Mutating a minibinder against a bacterial SprT-like domain-containing protein

Target sequence: MIFYVTGKCKNKDVVEQYVINCLKYLNLHRMTSKSVIINFKNKVEGDAQGYCFAIEKDAEVTISKTWDGRKLTFMEQMQTLAHELVHVKQYFRNELSYGETGDFCWKKRNAGGYKYENQPWEKEAFKMEKEIFVECFPFHMEIN

Starting binder, 63 residues: NLSILEIAQIAEEVKERLGIKDPDEYMKLANAFELSLEQSVEEVENMSQEEVRELYKKAMAAQ

Folding the sequences together gives this model.
Amino acid sequence: MIFYVTGKCKNKDVVEQYVINCLKYLNLHRMTSKSVIINFKNKVEGDAQGYCFAIEKDAEVTISKTWDGRKLTFMEQMQTLAHELVHVKQYFRNELSYGETGDFCWKKRNAGGYKYENQPWEKEAFKMEKEIFVECFPFHMEIN
Amino acid sequence: NLSILEIAQIAEEVKERLGIKDPDEYMKLANAFELSLEQSVEEVENMSQEEVRELYKKAMAAQ
Repeated sequence: MIFYVTGKCKNKDVVEQYVINCLKYLNLHRMTSKSVIINFKNKVEGDAQGYCFAIEKDAEVTISKTWDGRKLTFMEQMQTLAHELVHVKQYFRNELSYGETGDFCWKKRNAGGYKYENQPWEKEAFKMEKEIFVECFPFHMEIN
Repeated sequence: NLSILEIAQIAEEVKERLGIKDPDEYMKLANAFELSLEQSVEEVENMSQEEVRELYKKAMAAQ
């Protein structure tokens, strides 16, 4: 998968290596016709920590540097990034979609009745983000 | 001032020395160190096991 890191972010080389590792962990790296833009913003609309949108072959992940009136640490932003990349996996594998009525569809069934904390795709993303961070963060990356 | 990679390296060393296996606990440790860690990589490498436990406790209590 082709990826681009956009927006002003510190430690861009670390972020790029982390994304490489995450895409391999999720088995997305072989989807060579698809792309993801990872955009860092000071604030995301609706005061979310992150956002994922996908259409056809292209995804956008947006990572907020602030949430609930405070700055997010770099480590918190990397955890959010893992969370949103799980959604990229869900979209590109046709597990999650946005139906004609505006409701989410999960594994090809209408899923509009869930509260956020009960959404199966969010439960998966919250569980996997922790495993991804531990396995994929480049703790030993050399920077000159 | 510690770089993000130095903080991450120390978090991994503390994880290994204390046998932390829970991903949630590890994520909390890395975040706590970003906020509060003052020691260098070398200082942590030279710590006794008891000193490492105290470093962990101090970081986690500051959250």

All structures and effects on binding described here come from computer modelling, and none is measured.

The first design makes the binder mutations A8P, Y26V and E34K. Predicted affinity is much lower, and the model cannot place the binder reliably. In the starting complex, A8 rests against target F137 and F139, Y26 against target V134 and F139, and E34 hydrogen-bonds to the target backbone at F74 and M75. Proline may distort helix 1, valine has less reach, and lysine cannot accept hydrogen bonds, so any of these could contribute.

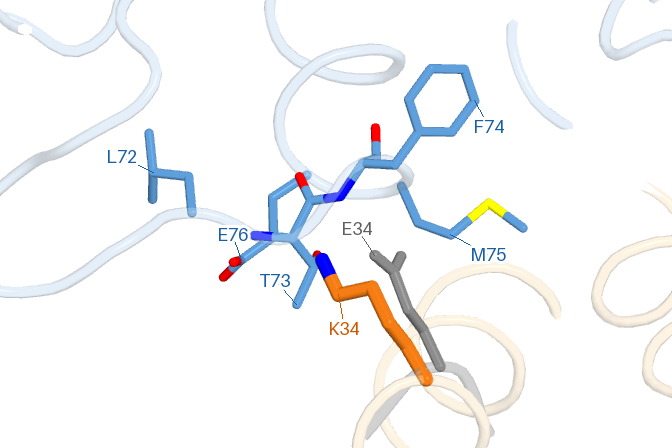
E34K overlaid on the earlier pose near target T73, F74 and M75, with the old side chain gray, the new one orange and target residues blue. Only one of the repeated predictions is pictured each time, with dashes for its possible hydrogen bonds; a bond that most other predictions lack is treated as absent in the text.

Next, I4V, L5N and D24F give a large predicted loss, with no dependable complex. Binder I4 lies against target N11, F74 and M75, and L5 against target V14, M141 and I143. Both replacements offer less hydrocarbon to these mostly nonpolar surfaces, while phenylalanine cannot keep binder D24's salt bridge to target K130.

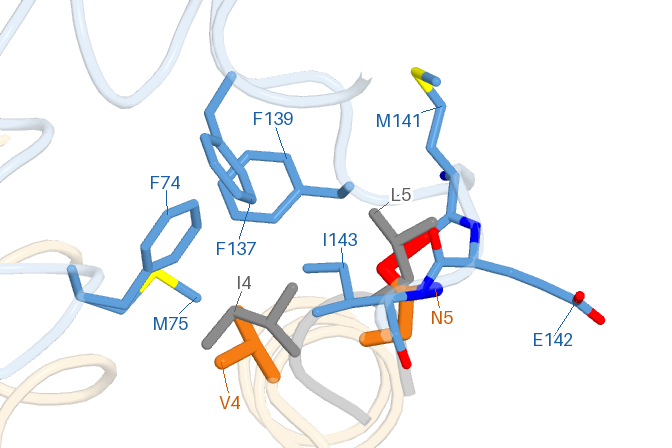
L5N and I4V among target F74, M75, M141 and I143.

With P23D and M27H, predicted affinity falls sharply and the binding mode is uncertain. Both original residues, in binder helix 2, touch target K130, and M27 also reaches target Q79 and F133. A rigid, polar histidine may fit poorly where flexible methionine lies, though its effect cannot be separated from losing the proline.

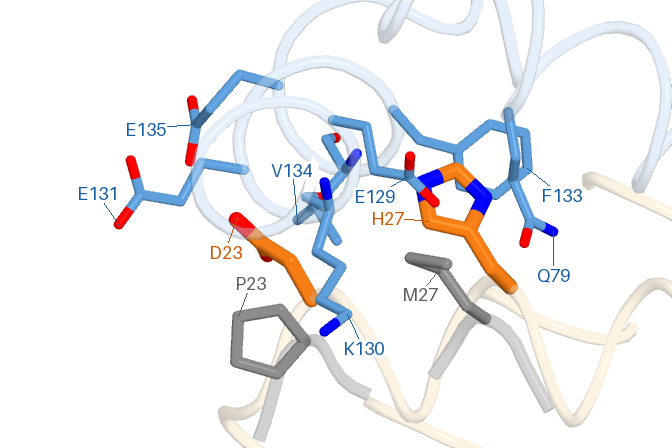
M27H and P23D superimposed on the earlier pose beside target Q79, K130 and F133.

Y26F alone gives a large predicted gain. The binder's ring keeps its contacts with target V134 and F139 and now meets F133 too, while binder Q9 gains a hydrogen bond to the target backbone at F139. Only a hydroxyl is removed, which suggests that this hydrophobic patch prefers a wholly nonpolar ring. This design replaces the starting binder as the current lead.

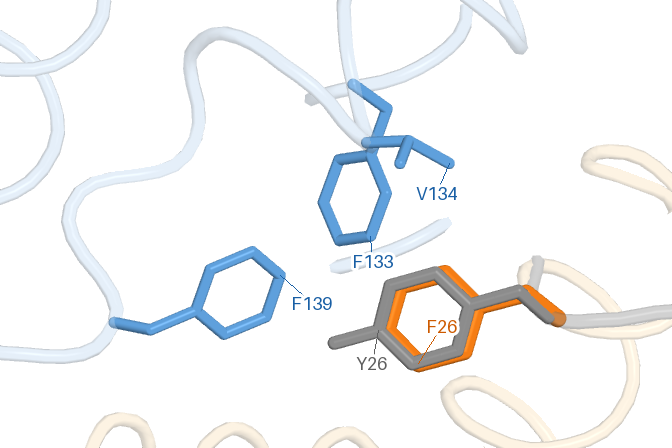
Y26F with target F133, V134 and F139.

Adding I4S, E34D and L35V lowers predicted affinity greatly and leaves the pose unresolved. All three shorten binder side chains around target T73, F74 and M75. Serine gives up I4's nonpolar bulk, and valine may fall short of T73, which L35 touches. Aspartate keeps E34's charge but may not reach the same backbone groups.

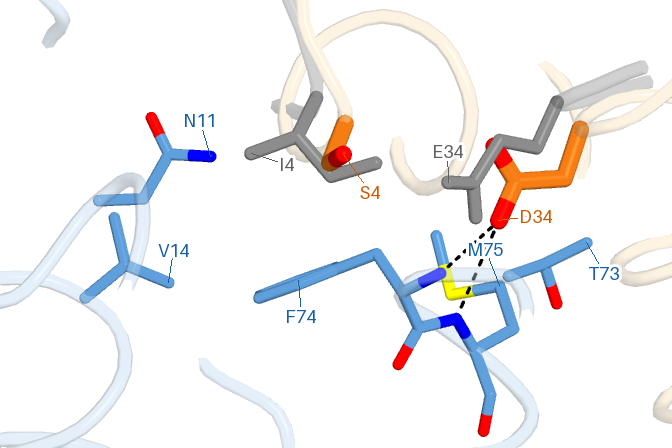
E34D and I4S near target N11, T73, F74 and M75.

P23Q with D24W brings a large predicted loss. Binder Q23 touches target V134 as well as K130, and W24 still lies against K130, but the salt bridge is gone. Farther along the helix, binder E34 loses its packing against target M75. The added bulk apparently does not make up for the lost charge pair or proline's rigidity.

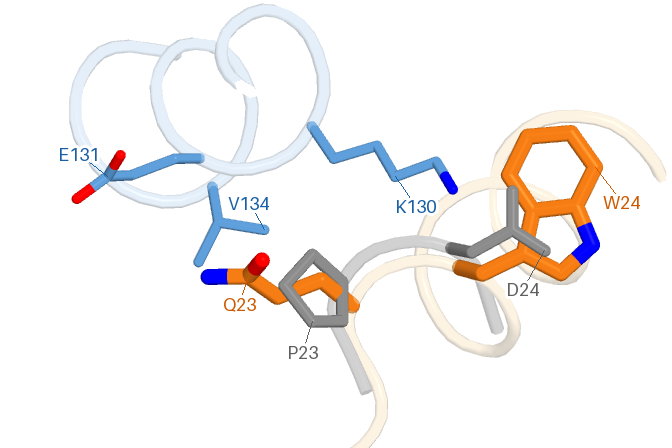
P23Q and D24W beside target K130, E131 and V134.

For L5S and A8K, predicted affinity is far lower, and no trustworthy pose emerges. Serine is probably too short to cover target V14, M141 and I143 as binder L5 does. Lysine puts a long, charged chain where the methyl of binder A8 meets target F137 and F139, which may leave it little room.

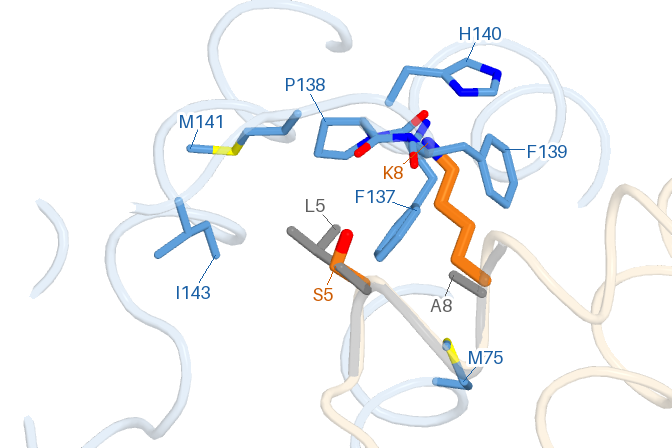
L5S and A8K laid over the earlier pose near target F137, F139, M141 and I143.

The next design carries E12W and E34L, for a large predicted loss and an uncertain placement. In the current lead, binder E12 touches target F139 and hydrogen-bonds to H140. Tryptophan is much bulkier there, and leucine has no means of keeping binder E34's hydrogen bonds to the target backbone. Either exchange could be responsible.

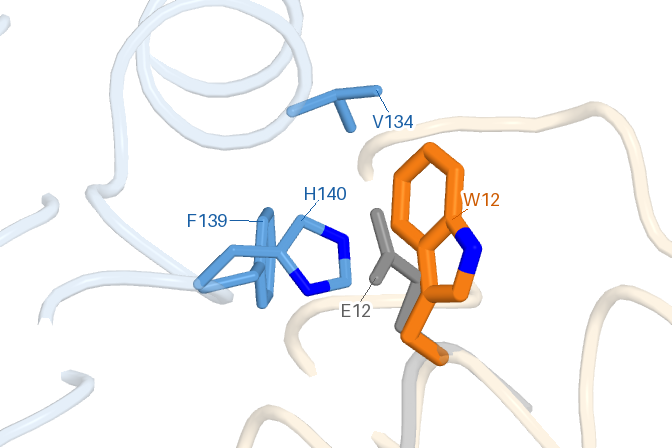
E12W overlaid on the earlier pose with target V134, F139 and H140.

Combining F26Y with N31Y leaves predicted affinity much lower, without a reliable complex. The first mutation returns the hydroxyl to the hydrophobic patch at target F133, V134 and F139. The second puts a large ring in place of binder N31, which hydrogen-bonds to target T73 and lies against E76, and may disrupt that polar contact.

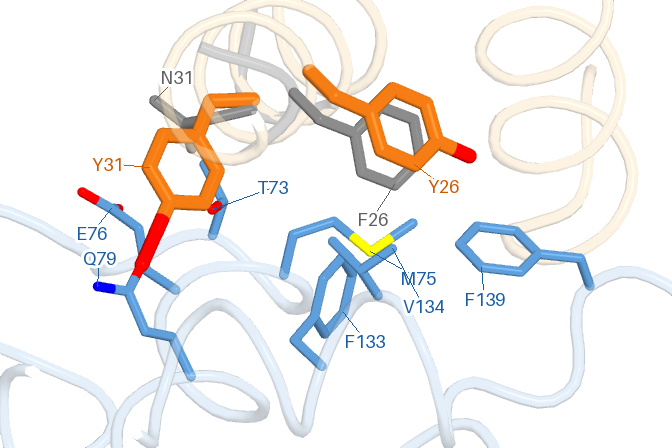
N31Y and F26Y with target T73, E76, F133 and F139.

L5V and N31H produce a predicted loss. Binder H31 keeps the hydrogen bond to target T73 and lies against both T73 and E76. Binder V5, however, touches only target I143, losing V14 and M141. The contacts point to the shorter side chain at position 5 as the likelier cause, although the mutations are not separated.

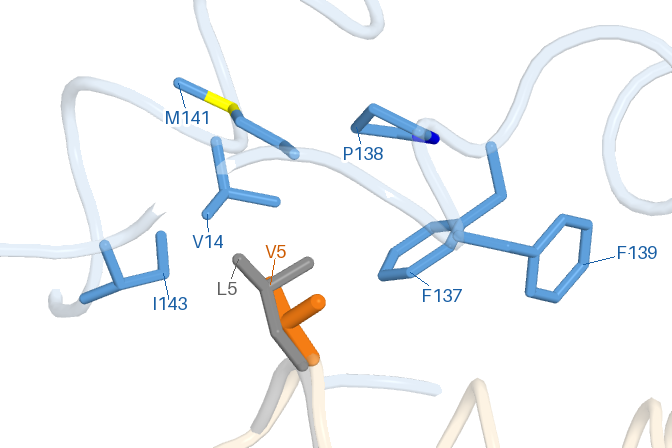
L5V near target V14, M141 and I143.

With F26Y, R53E and K58R, predicted affinity drops steeply. Binder positions 53 and 58, in helix 4, make no lasting contact with the target before or after. Binder Y26 loses target F133, and binder Q9 loses its hydrogen bond to the F139 backbone, although binder E12 gains packing against target H140. This largely reverses the changes seen with Y26F, so the hydroxyl is the probable cause.

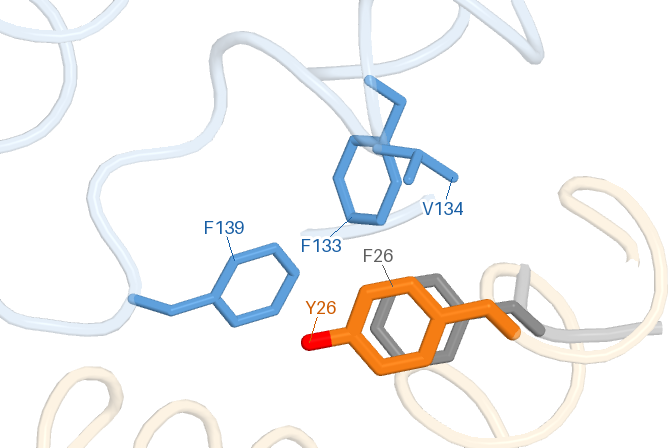
F26Y beside target F133, V134 and F139.

On its own, A30K causes a large predicted loss, and the model finds no convincing pose. Binder A30 sits against target M75, on the same helical face as F26 and E34. The likely explanation is that the helices approach too closely here for a long, charged side chain.

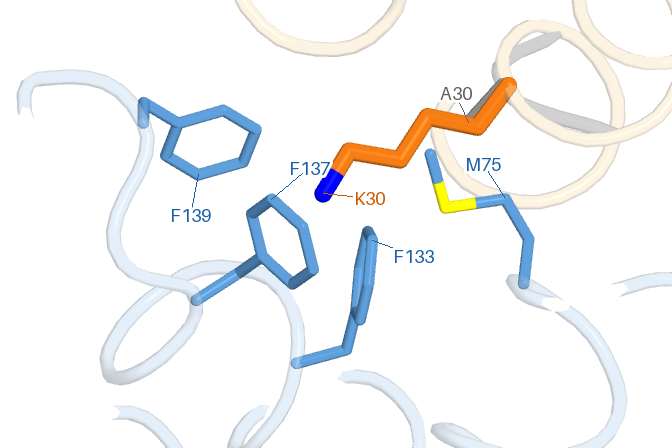
A30K superimposed on the earlier pose among target M75, F133, F137 and F139.

Pairing P23Q with N31H makes predicted affinity far lower and the pose unreliable. Binder P23 normally touches target K130, and N31 hydrogen-bonds to target T73. Each replacement keeps those contacts in an earlier design, so the contacts do not explain this result. Both earlier designs are also predicted losses, so neither mutation is shown to be harmless.

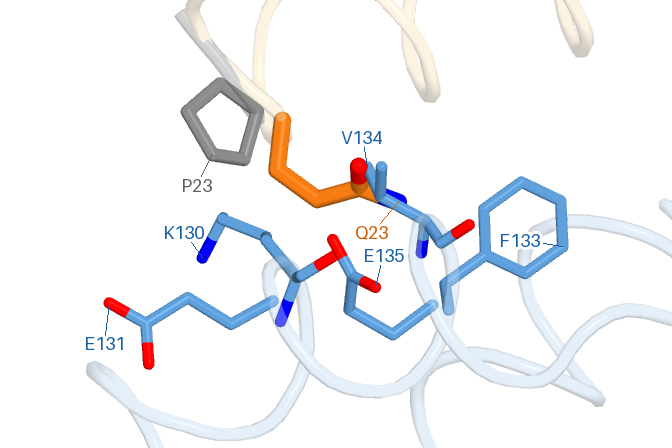
P23Q laid over the earlier pose near target K130, F133 and V134.

L5K, D24E and Q49L together give a predicted gain. Binder K5 retains leucine's contacts with target V14, M141 and I143, and adds a salt bridge to D13 and a hydrogen bond to the E142 backbone. Lysine plausibly suits this site because its hydrocarbon stem covers the nonpolar residues while its amine reaches polar partners. Binder E24 touches target K130 without the former salt bridge, and L49 stays clear of the target.

Elsewhere, binder E6, E12 and P23 gain contact with target I143, H140 and V134, respectively, while binder I4 loses target M75 and Q9 loses its bond to the F139 backbone. K5 is the likeliest contributor, but it is not isolated here. All three mutations carry forward into the current lead.

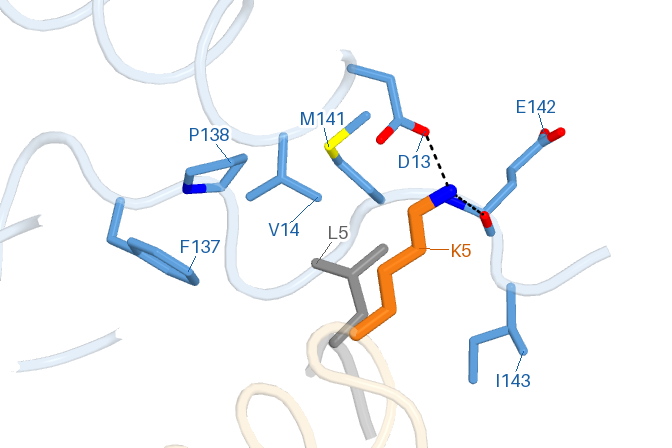
L5K with target D13, V14, M141, E142 and I143.

Predicted affinity is higher with Q9R and E12K. Binder R9 hydrogen-bonds to the target backbone at M141 and touches I143, just as Q9 does in the preceding lead. Binder K12 stays against target F139 but loses E12's packing and hydrogen bond with H140. These contacts do not explain the gain, though added positive charge may complement nearby target E142. This design becomes the current lead.

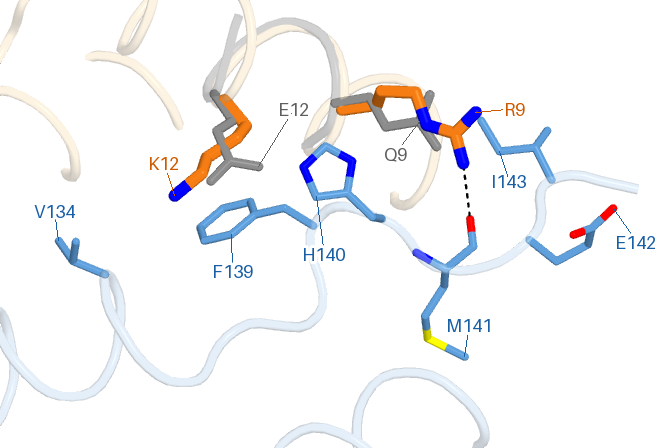
Q9R and E12K along target F139, H140, M141, E142 and I143.

The single mutation K5H gives a large predicted loss. Binder H5 touches only target I143, losing the D13 salt bridge, the E142 backbone bond and the contacts with V14 and M141. Binder E6 and R9 also let go of target I143, and R9 loses its bond to M141. Shorter and mostly uncharged, histidine seems unable to hold this end of the target against helix 1.

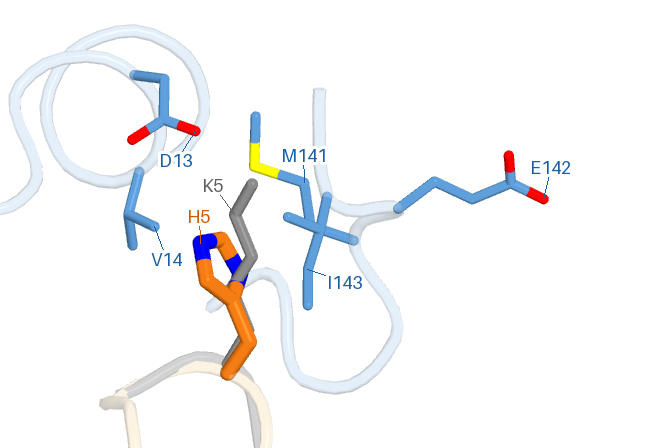
K5H beside target D13, V14, M141, E142 and I143.

R9I with E34K sends predicted affinity far lower, and the binder has no well-defined placement. Isoleucine cannot reproduce binder R9's side-chain hydrogen bond to the target backbone at M141. Lysine likewise cannot stand in for the binder E34 carboxylate at target F74 and M75. Backbone recognition probably suffers at both ends of the interface.

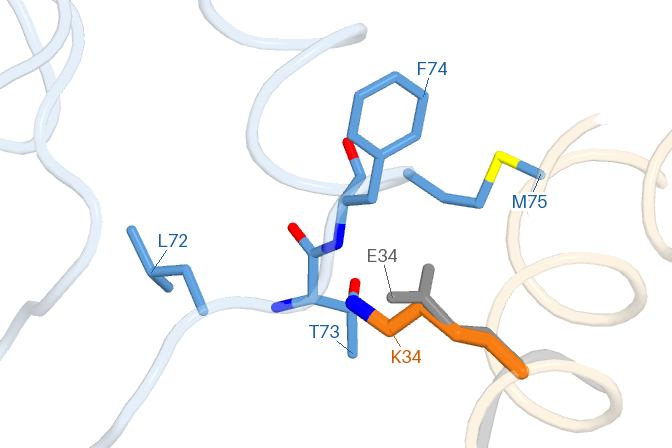
E34K overlaid on the earlier pose beside target L72, T73, F74 and M75.

E24I alone results in a large predicted loss, with the pose in doubt. Binder E24 lies against target K130 without a salt bridge, so a broken ion pair is not the evident cause. Its negative charge may still help near the lysine, or branched isoleucine may suit the start of helix 2 poorly. Either reading is compatible with the earlier losses involving phenylalanine and tryptophan here.

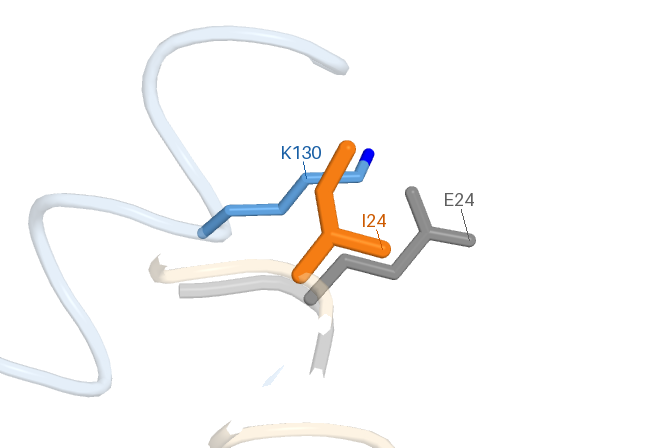
E24I next to target K130.

With E6W, M27V and E34H, predicted affinity is much lower and no credible complex forms in the model. Tryptophan adds bulk where binder E6 touches target I143, and valine probably cannot span target Q79, K130 and F133 as M27 does. Histidine removes the carboxylate facing the target backbone at F74 and M75. Their separate effects are unknown.

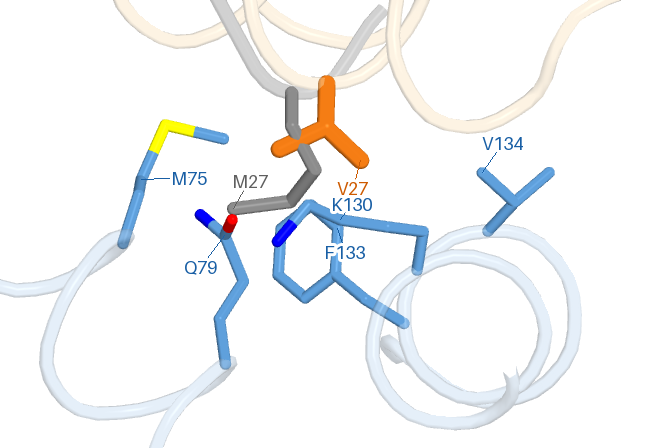
M27V among target Q79, K130 and F133.

The best design overall carries L5K, Q9R, E12K, D24E, Y26F and Q49L. Its predicted affinity is much higher than that of the starting binder, and its interface is modelled with confidence.

Final sequence: NLSIKEIARIAKEVKERLGIKDPEEFMKLANAFELSLEQSVEEVENMSLEEVRELYKKAMAAQ

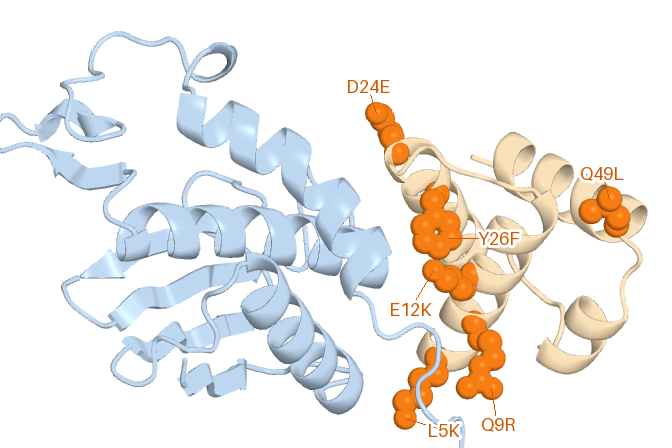
The whole final complex, with the target pale blue, the binder pale orange and side chains that differ from the start as orange spheres.

For this target, the predictions favor a binder whose first two helices present a nonpolar center with polar contacts around it. At binder position 26, they prefer phenylalanine to tyrosine against target F133 and F139. At position 5, they favor a long side chain that covers target V14, M141 and I143, especially lysine, which also reaches D13 and the E142 backbone. Position 30 appears to need a small residue against target M75, and position 24 an acidic one beside target K130. Single mutations support these preferences, arguing against Y26, H5, K30 and I24.

The remaining preferences rest on combined mutations and are less certain. The predictions favor keeping binder E34 for the target backbone at F74 and M75, N31 for target T73, and the basic pair R9 and K12 along the target's C-terminal loop. They also favor small A8 against target F137 and F139, and the nonpolar contacts of binder I4, P23, M27 and L35. On this evidence, the changes to avoid are shortening those nonpolar side chains, crowding the alanine positions, and trading polar contacts for hydrophobic bulk.